Minibinder variants against the ArnR1-like winged helix-turn-helix domain-containing protein from the TACK group

Target sequence: MTSKMSSSKPDLYVVARIIKSLKEKNNVNKTSLATSTGLAYDKLIKYLDWMSKKGFIIFDDNCSVVLTEKGSEAYDELVRWIMKHVGQLKFPRLRAKT

Starting binder sequence: MSAAERRRLRRIARRFLERLNRAYQRSESDEEALRAFRRMRRAIKKGTPAGRIKISLIRVFLRVMMGLSEEEIEAFEAEAEQ

A model of the two together, with the target as the first chain:
């Protein structure tokens, strides 16, 4: 495995989409997370590596991605701020009516 | 505050968020990103509703995307005030 995040900082909207998917589901594996977020698998892996290095996620048995308490609180703050001041998360799969 | 002013503030907040996101993505290191954010923070017009929103966004961005502690964020703010 040679993949590493080499050139770019993560996109804030992509990070928000990933945590939203993780908050909505339990015991999400990497493949289903790629599907639910609409990310190419190798791009998702780079994002998860970044989040893991920050201490925001852990990998359970190599198949599950789990938000830590730190990750859940920090990324909820981001999503909450966006909804309060911008009015909607720019990349939700589909918002109900807001 | 009026509905028109609320709509204006939302546009300002959205554009500022996009500016922070682009600056962050362009940076090659956390140090470079922090320098860019400090420049943006210093340019914020104090004492306005738009300025307060921009300041709060920078703080959230520093905490969430850069992982800074409250103490580190306070230091960032102090440096930007100089």
């Amino acid at each position: 495995m040679t993949s590493k995040m080499s050139s770019s900082k993560p996109d804030l909207y992509v990070v928000a989409r990933i945590i939203k998917s993780l908050k909505e589901k339990n015991n999400v594996n990497k493949t289903s997370l790629a599907t639910s977020t609409g990310l190419a698998y190798d791009k998702l892996i780079k994002y998860l590596d970044w989040m893991s290095k920050k201490g925001f996620i852990i990998f359970d048995d190599n198949c599950s991605v789990v938000l830590t308490e730190k990750g859940s609180e920090a990324y909820d703050e981001l999503v909450r701020w966006i909804m309060k001041h911008v009015g909607q998360l720019k990349f939700p799969r589909l918002r109900a009516k807001t | 505050m009026s509905a028109a002013e609320r709509r204006r503030l939302r546009r300002i907040a959205r554009r500022f968020l996009e500016r922070l996101n682009r600056a962050y993505q362009r940076s090659e290191s956390d140090e470079e990103a922090l320098r860019a954010f400090r420049r943006m923070r210093r340019a914020i017009k104090k004492g306005t509703p738009a300025g307060r929103i921009k300041i709060s966004l920078i703080r959230v961005f520093l905490r969430v995307m850069m992982g800074l502690s409250e103490e580190e964020i306070e230091a960032f703010e102090a440096e930007a005030e100089q």

Nothing here is measured in a lab: the structures are predicted, and each effect is judged from the computed interface.

1. L17F/F61R is predicted to bind about as tightly as the starting design, which remains the incumbent. On binder helix 1, F17 keeps the leucine's contacts with target L12, Y13 and I82 and also reaches L78 and W81. On helix 3, R61 meets target L12 as the phenylalanine did. A gain from one swap could be masking a cost from the other.

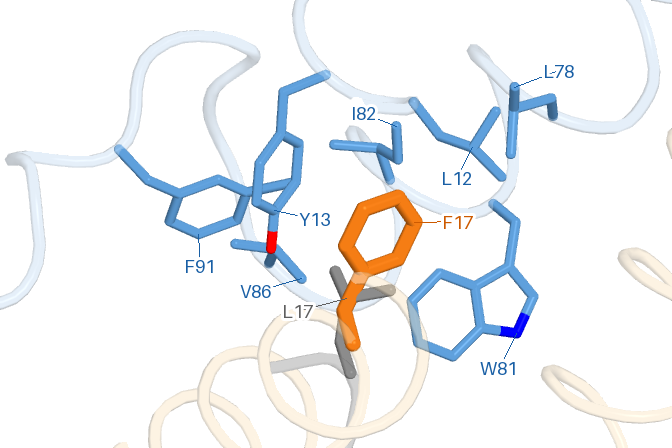
L17F near target L12, Y13, L78, W81 and I82, with the old side chain in gray, the new one in orange and target residues in blue. These views use one predicted model apiece and draw its polar contacts as dashes; a bond that most other predictions lack is treated as absent in the text.

2. With N21D/R63P, predicted binding is weaker. N21, on binder helix 1, hydrogen bonds to target D11 and the backbone of L12, whereas aspartate loses those bonds and sets a negative charge beside D11. Proline removes the salt bridge from binder R63 to target E77 and may also strain helix 3. Either swap could be responsible, and neither is kept.

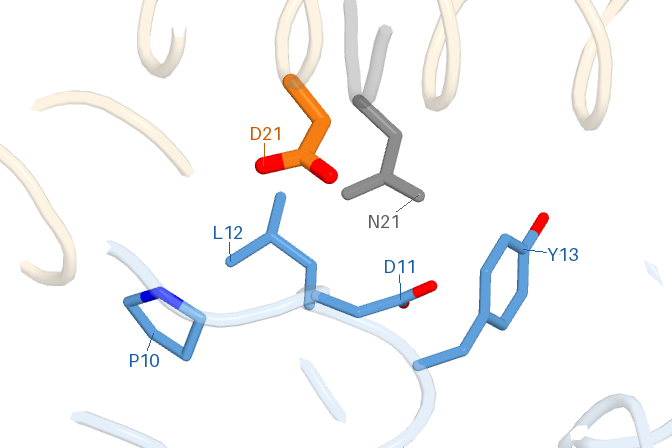
N21D beside target D11 and L12.

3. The L17K/M65V mutant is predicted to bind far more weakly and is dropped. In the incumbent, L17 rests against target L12, Y13 and I82, and M65 on helix 3 against target P10, L12, V15 and W50. The mutant cannot be placed reliably on the target, so its contacts are unknown. A charge in a hydrophobic patch and a shorter, branched side chain are both plausible liabilities.

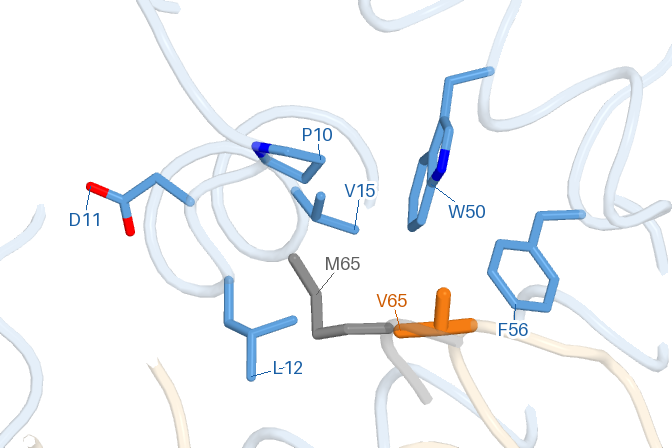
M65V with target P10, L12, V15 and W50.

4. N21H leaves predicted binding essentially unchanged, and the incumbent stays. Histidine keeps the hydrogen bond to the target's L12 backbone and lies against D11 without bonding to it, while binder Q25 picks up backbone bonds to target K9 and P10. The bond to D11 therefore seems replaceable.

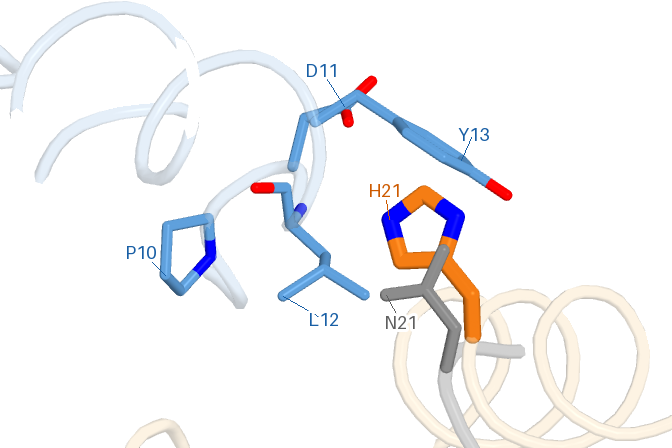
N21H next to target P10, D11 and L12.

5. E18D/M65L is predicted to bind more tightly and becomes the incumbent. On binder helix 1, E18 only grazes target Y13, but the shorter D18 sits against it and forms a hydrogen bond. L65 touches less of the target than methionine did, keeping L12, while its backbone gains a hydrogen bond to target K54. The new bonds may explain the gain, though neither swap can be credited alone.

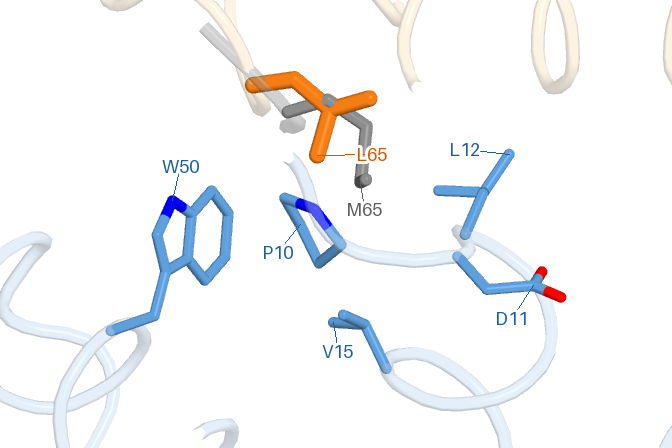
M65L among target P10, L12, V15 and W50.

6. R63Y weakens predicted binding and is set aside. The tyrosine, on binder helix 3, hydrogen bonds to target E73 and leans on E77, but the arginine's salt bridge to E77 is gone. This acidic stretch of the target appears to prefer a positive partner to a neutral ring.

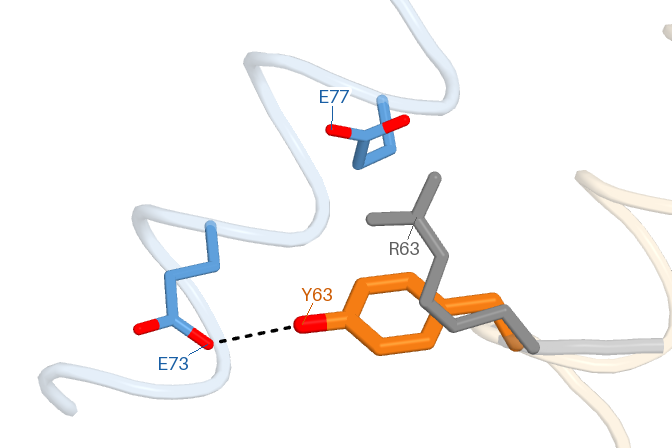
R63Y facing target E73 and E77.

7. For A13R/N21M, the prediction is much weaker binding, so the incumbent stands. On binder helix 1, A13 touches target H85, while the longer arginine reaches W81 and V86 and bonds to the H85 backbone. M21 still contacts target D11 and L12 but loses the asparagine's hydrogen bonds. The binder shifts position, and its R10 and R14 leave target V86. Added bulk, lost polar anchoring or both could be the cause.

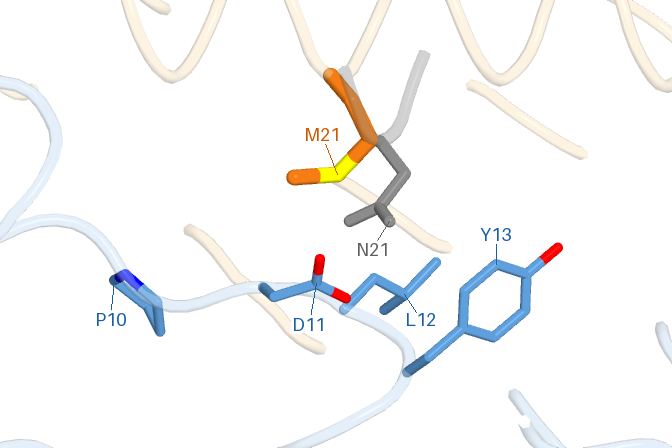
N21M alongside target D11 and L12.

8. The single swap L57A is predicted to bind more tightly and is carried forward. Alanine on binder helix 3 still touches target W81. Binder L17 now reaches target L12 and W81, and binder V64 reaches target L78, although the backbone bond to target K54 is lost. The smaller side chain probably lets its neighbors settle around the bulky tryptophan.

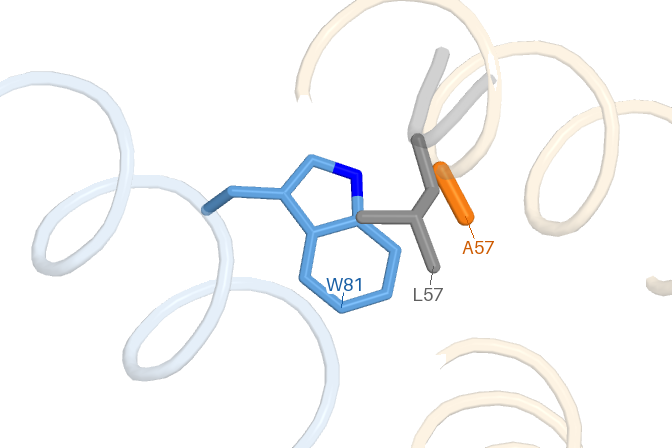
L57A against target W81.

9. A13Q/D18W makes no clear difference to predicted binding and is not adopted. Binder Q13 only brushes target H85 and V86, where alanine rested on H85. Binder W18 gives up the aspartate's hydrogen bond to target Y13 and lies against F91 instead, perhaps an even trade.

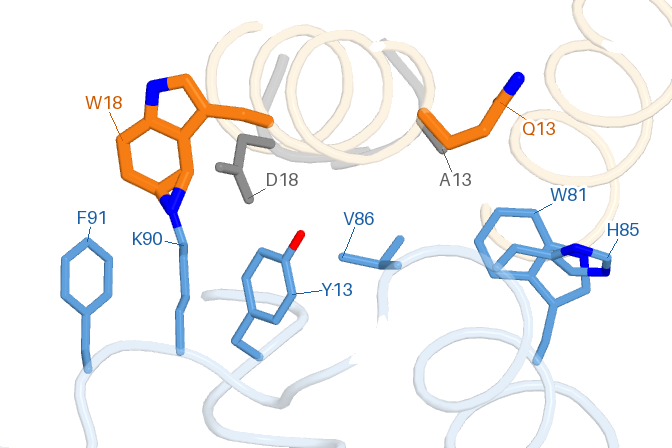
D18W and A13Q with target Y13, H85, V86 and F91.

10. V64F is predicted to bind on a par with the incumbent, which is retained. The ring, on binder helix 3, keeps the valine's contacts with target A74, E77 and L78 and adds F56 and E73. Binder R63 also gains a salt bridge to target E73. The contacts do not explain why this wider footprint brings no benefit.

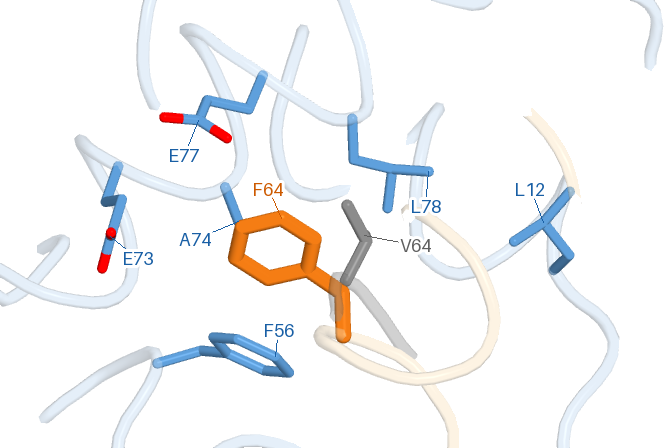
V64F amid target F56, E73, A74, E77 and L78.

11. Q25R/V64F gives tighter predicted binding and takes over as the incumbent. On binder helix 1, R25 keeps the glutamine's contacts with target P10 and D11, adding a salt bridge to D11 and a hydrogen bond to the K9 backbone. Binder F64 makes the same contacts as in mutant 10. Since V64F alone is neutral, the gain points to R25 and its charge pairing, at least when F64 is present.

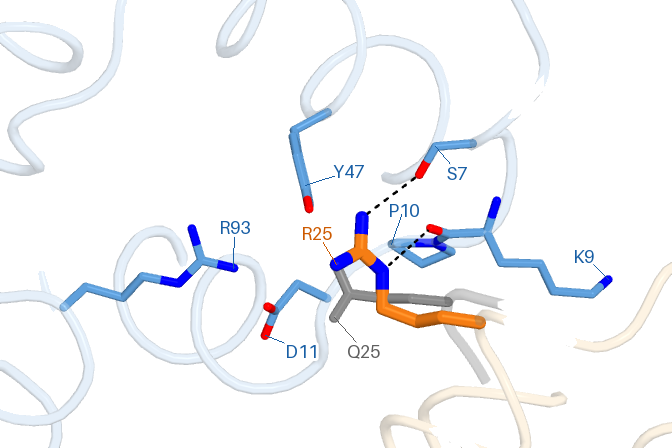
Q25R by target K9, P10 and D11.

12. R10Y/N21D is predicted to bind far more weakly and is discarded. On binder helix 1, Y10 keeps the arginine's contact with target V86 and adds H85. Binder D21 holds the bond to the target's L12 backbone, but faces D11 with a like charge in place of a hydrogen bond. Repulsion would fit both this result and mutant 2, although N21D is never tested alone.

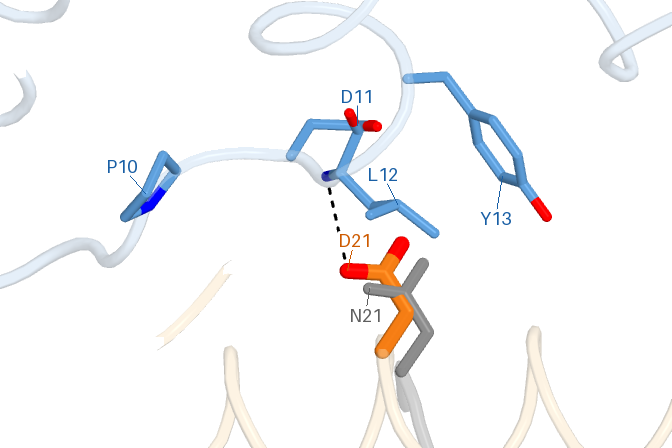
N21D with target P10, D11, L12 and Y13.

13. Predicted binding holds level with I53V/F61V, leaving the incumbent in place. Both swaps shrink side chains on binder helix 3: V53 keeps target H85 but loses W81, and V61 nearly lets go of target L12. Binder Y24 gains a hydrogen bond to target W50, which may offset the lost packing.

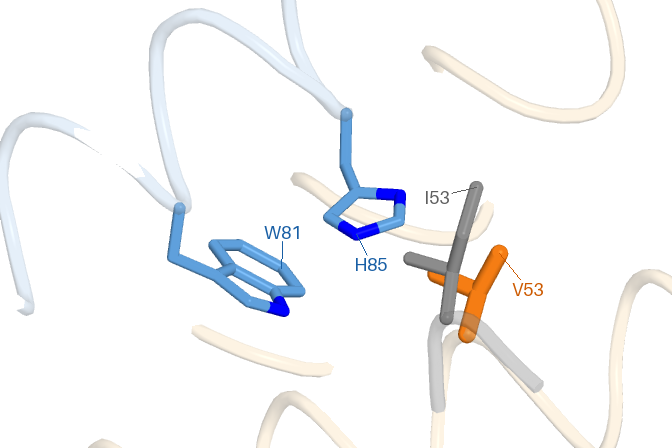
I53V near target W81 and H85.

14. The S56W mutant is predicted to bind more weakly and is not kept. Serine on binder helix 3 hydrogen bonds to target W81, whereas tryptophan lies against W81 and E77 without that bond. Binder V60 also loses target W81, and binder F64 loses target L78, suggesting that the large ring crowds its neighbors.

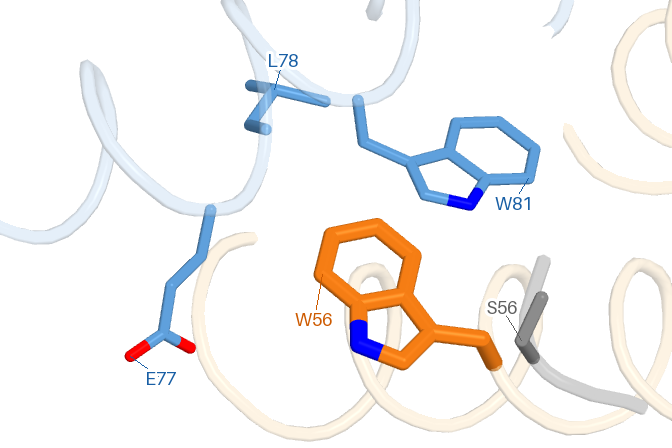
S56W beside target E77, L78 and W81.

15. Y24M sharply weakens predicted binding, so tyrosine stays on binder helix 1. Methionine touches the same target residues, K9 and P10, while binder R25 loses target P10 and binder F64 loses target E73. These modest changes do not account for so large a drop. The flat ring may support the target loop better than a flexible chain does.

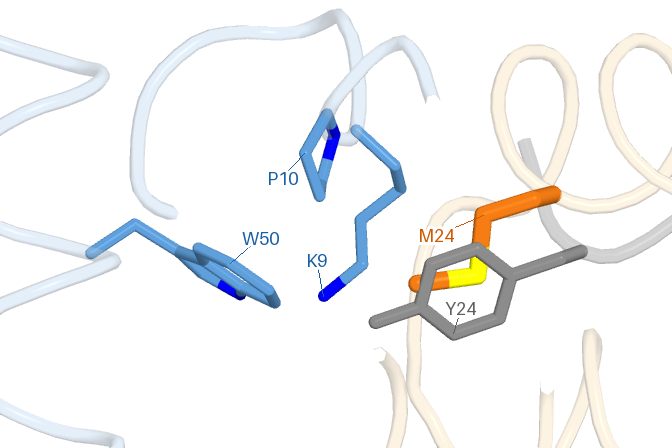
Y24M with target K9, P10 and W50.

16. R25Q/F64I is predicted to bind much like the incumbent and does not replace it. Binder Q25 loses the salt bridge to target D11 and the bond to the K9 backbone. Binder I64 keeps target A74, E77 and L78 but loses F56 and E73. Given mutant 11, isoleucine may compensate for the missing arginine, though the contacts do not show how.

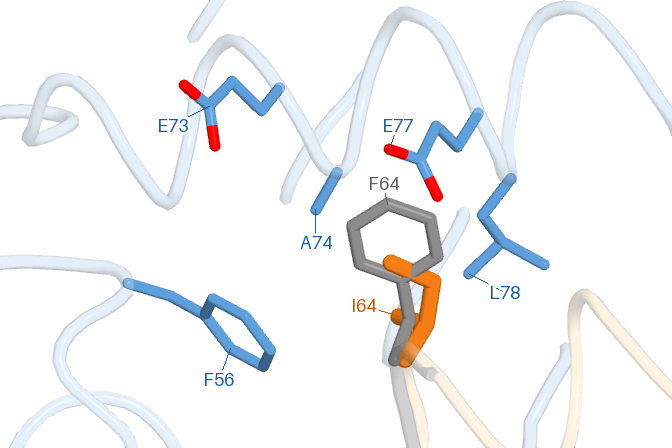
F64I among target F56, E73, A74, E77 and L78.

The best design overall is mutant 11, which carries E18D/Q25R/L57A/V64F/M65L. It is predicted to bind far more tightly than the starting design, and its interface is modelled with confidence.

Final binder sequence: MSAAERRRLRRIARRFLDRLNRAYRRSESDEEALRAFRRMRRAIKKGTPAGRIKISAIRVFLRFLMGLSEEEIEAFEAEAEQ

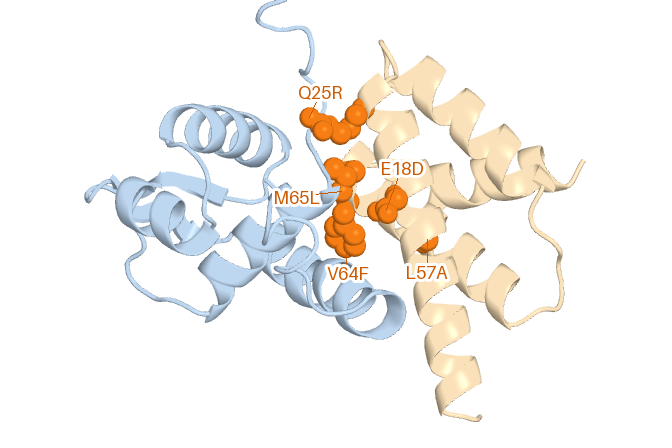
The final complex, with the target in pale blue, the binder in pale orange and side chains that differ from the start as orange spheres.

The predictions favor a binder whose helix 1 meets the target's K9 to Y13 stretch with both polar bonds and packing. That means an aromatic Y24 against target K9 and P10, and a neutral hydrogen-bonding residue at binder position 21, asparagine or histidine, for the target's L12 backbone. Binder R25 pairs with target D11 and binder D18 with target Y13, though each can be replaced in a double swap without clear loss. Binder position 17 appears to need a hydrophobic side chain between target L12, Y13, W81 and I82.

On binder helix 3, they favor small residues, S56 and A57, beside target W81, and a positive R63 facing target E73 and E77. Hydrophobic residues at binder positions 60, 64 and 65 cover target L78, A74 and L12, with some freedom of size at 64. The changes to avoid are bulk at binder positions 56 and 57 and loss of the ring at 24 or the charge at 63. On the less direct evidence of double swaps, aspartate or methionine at 21 and lysine at 17 also look unfavorable.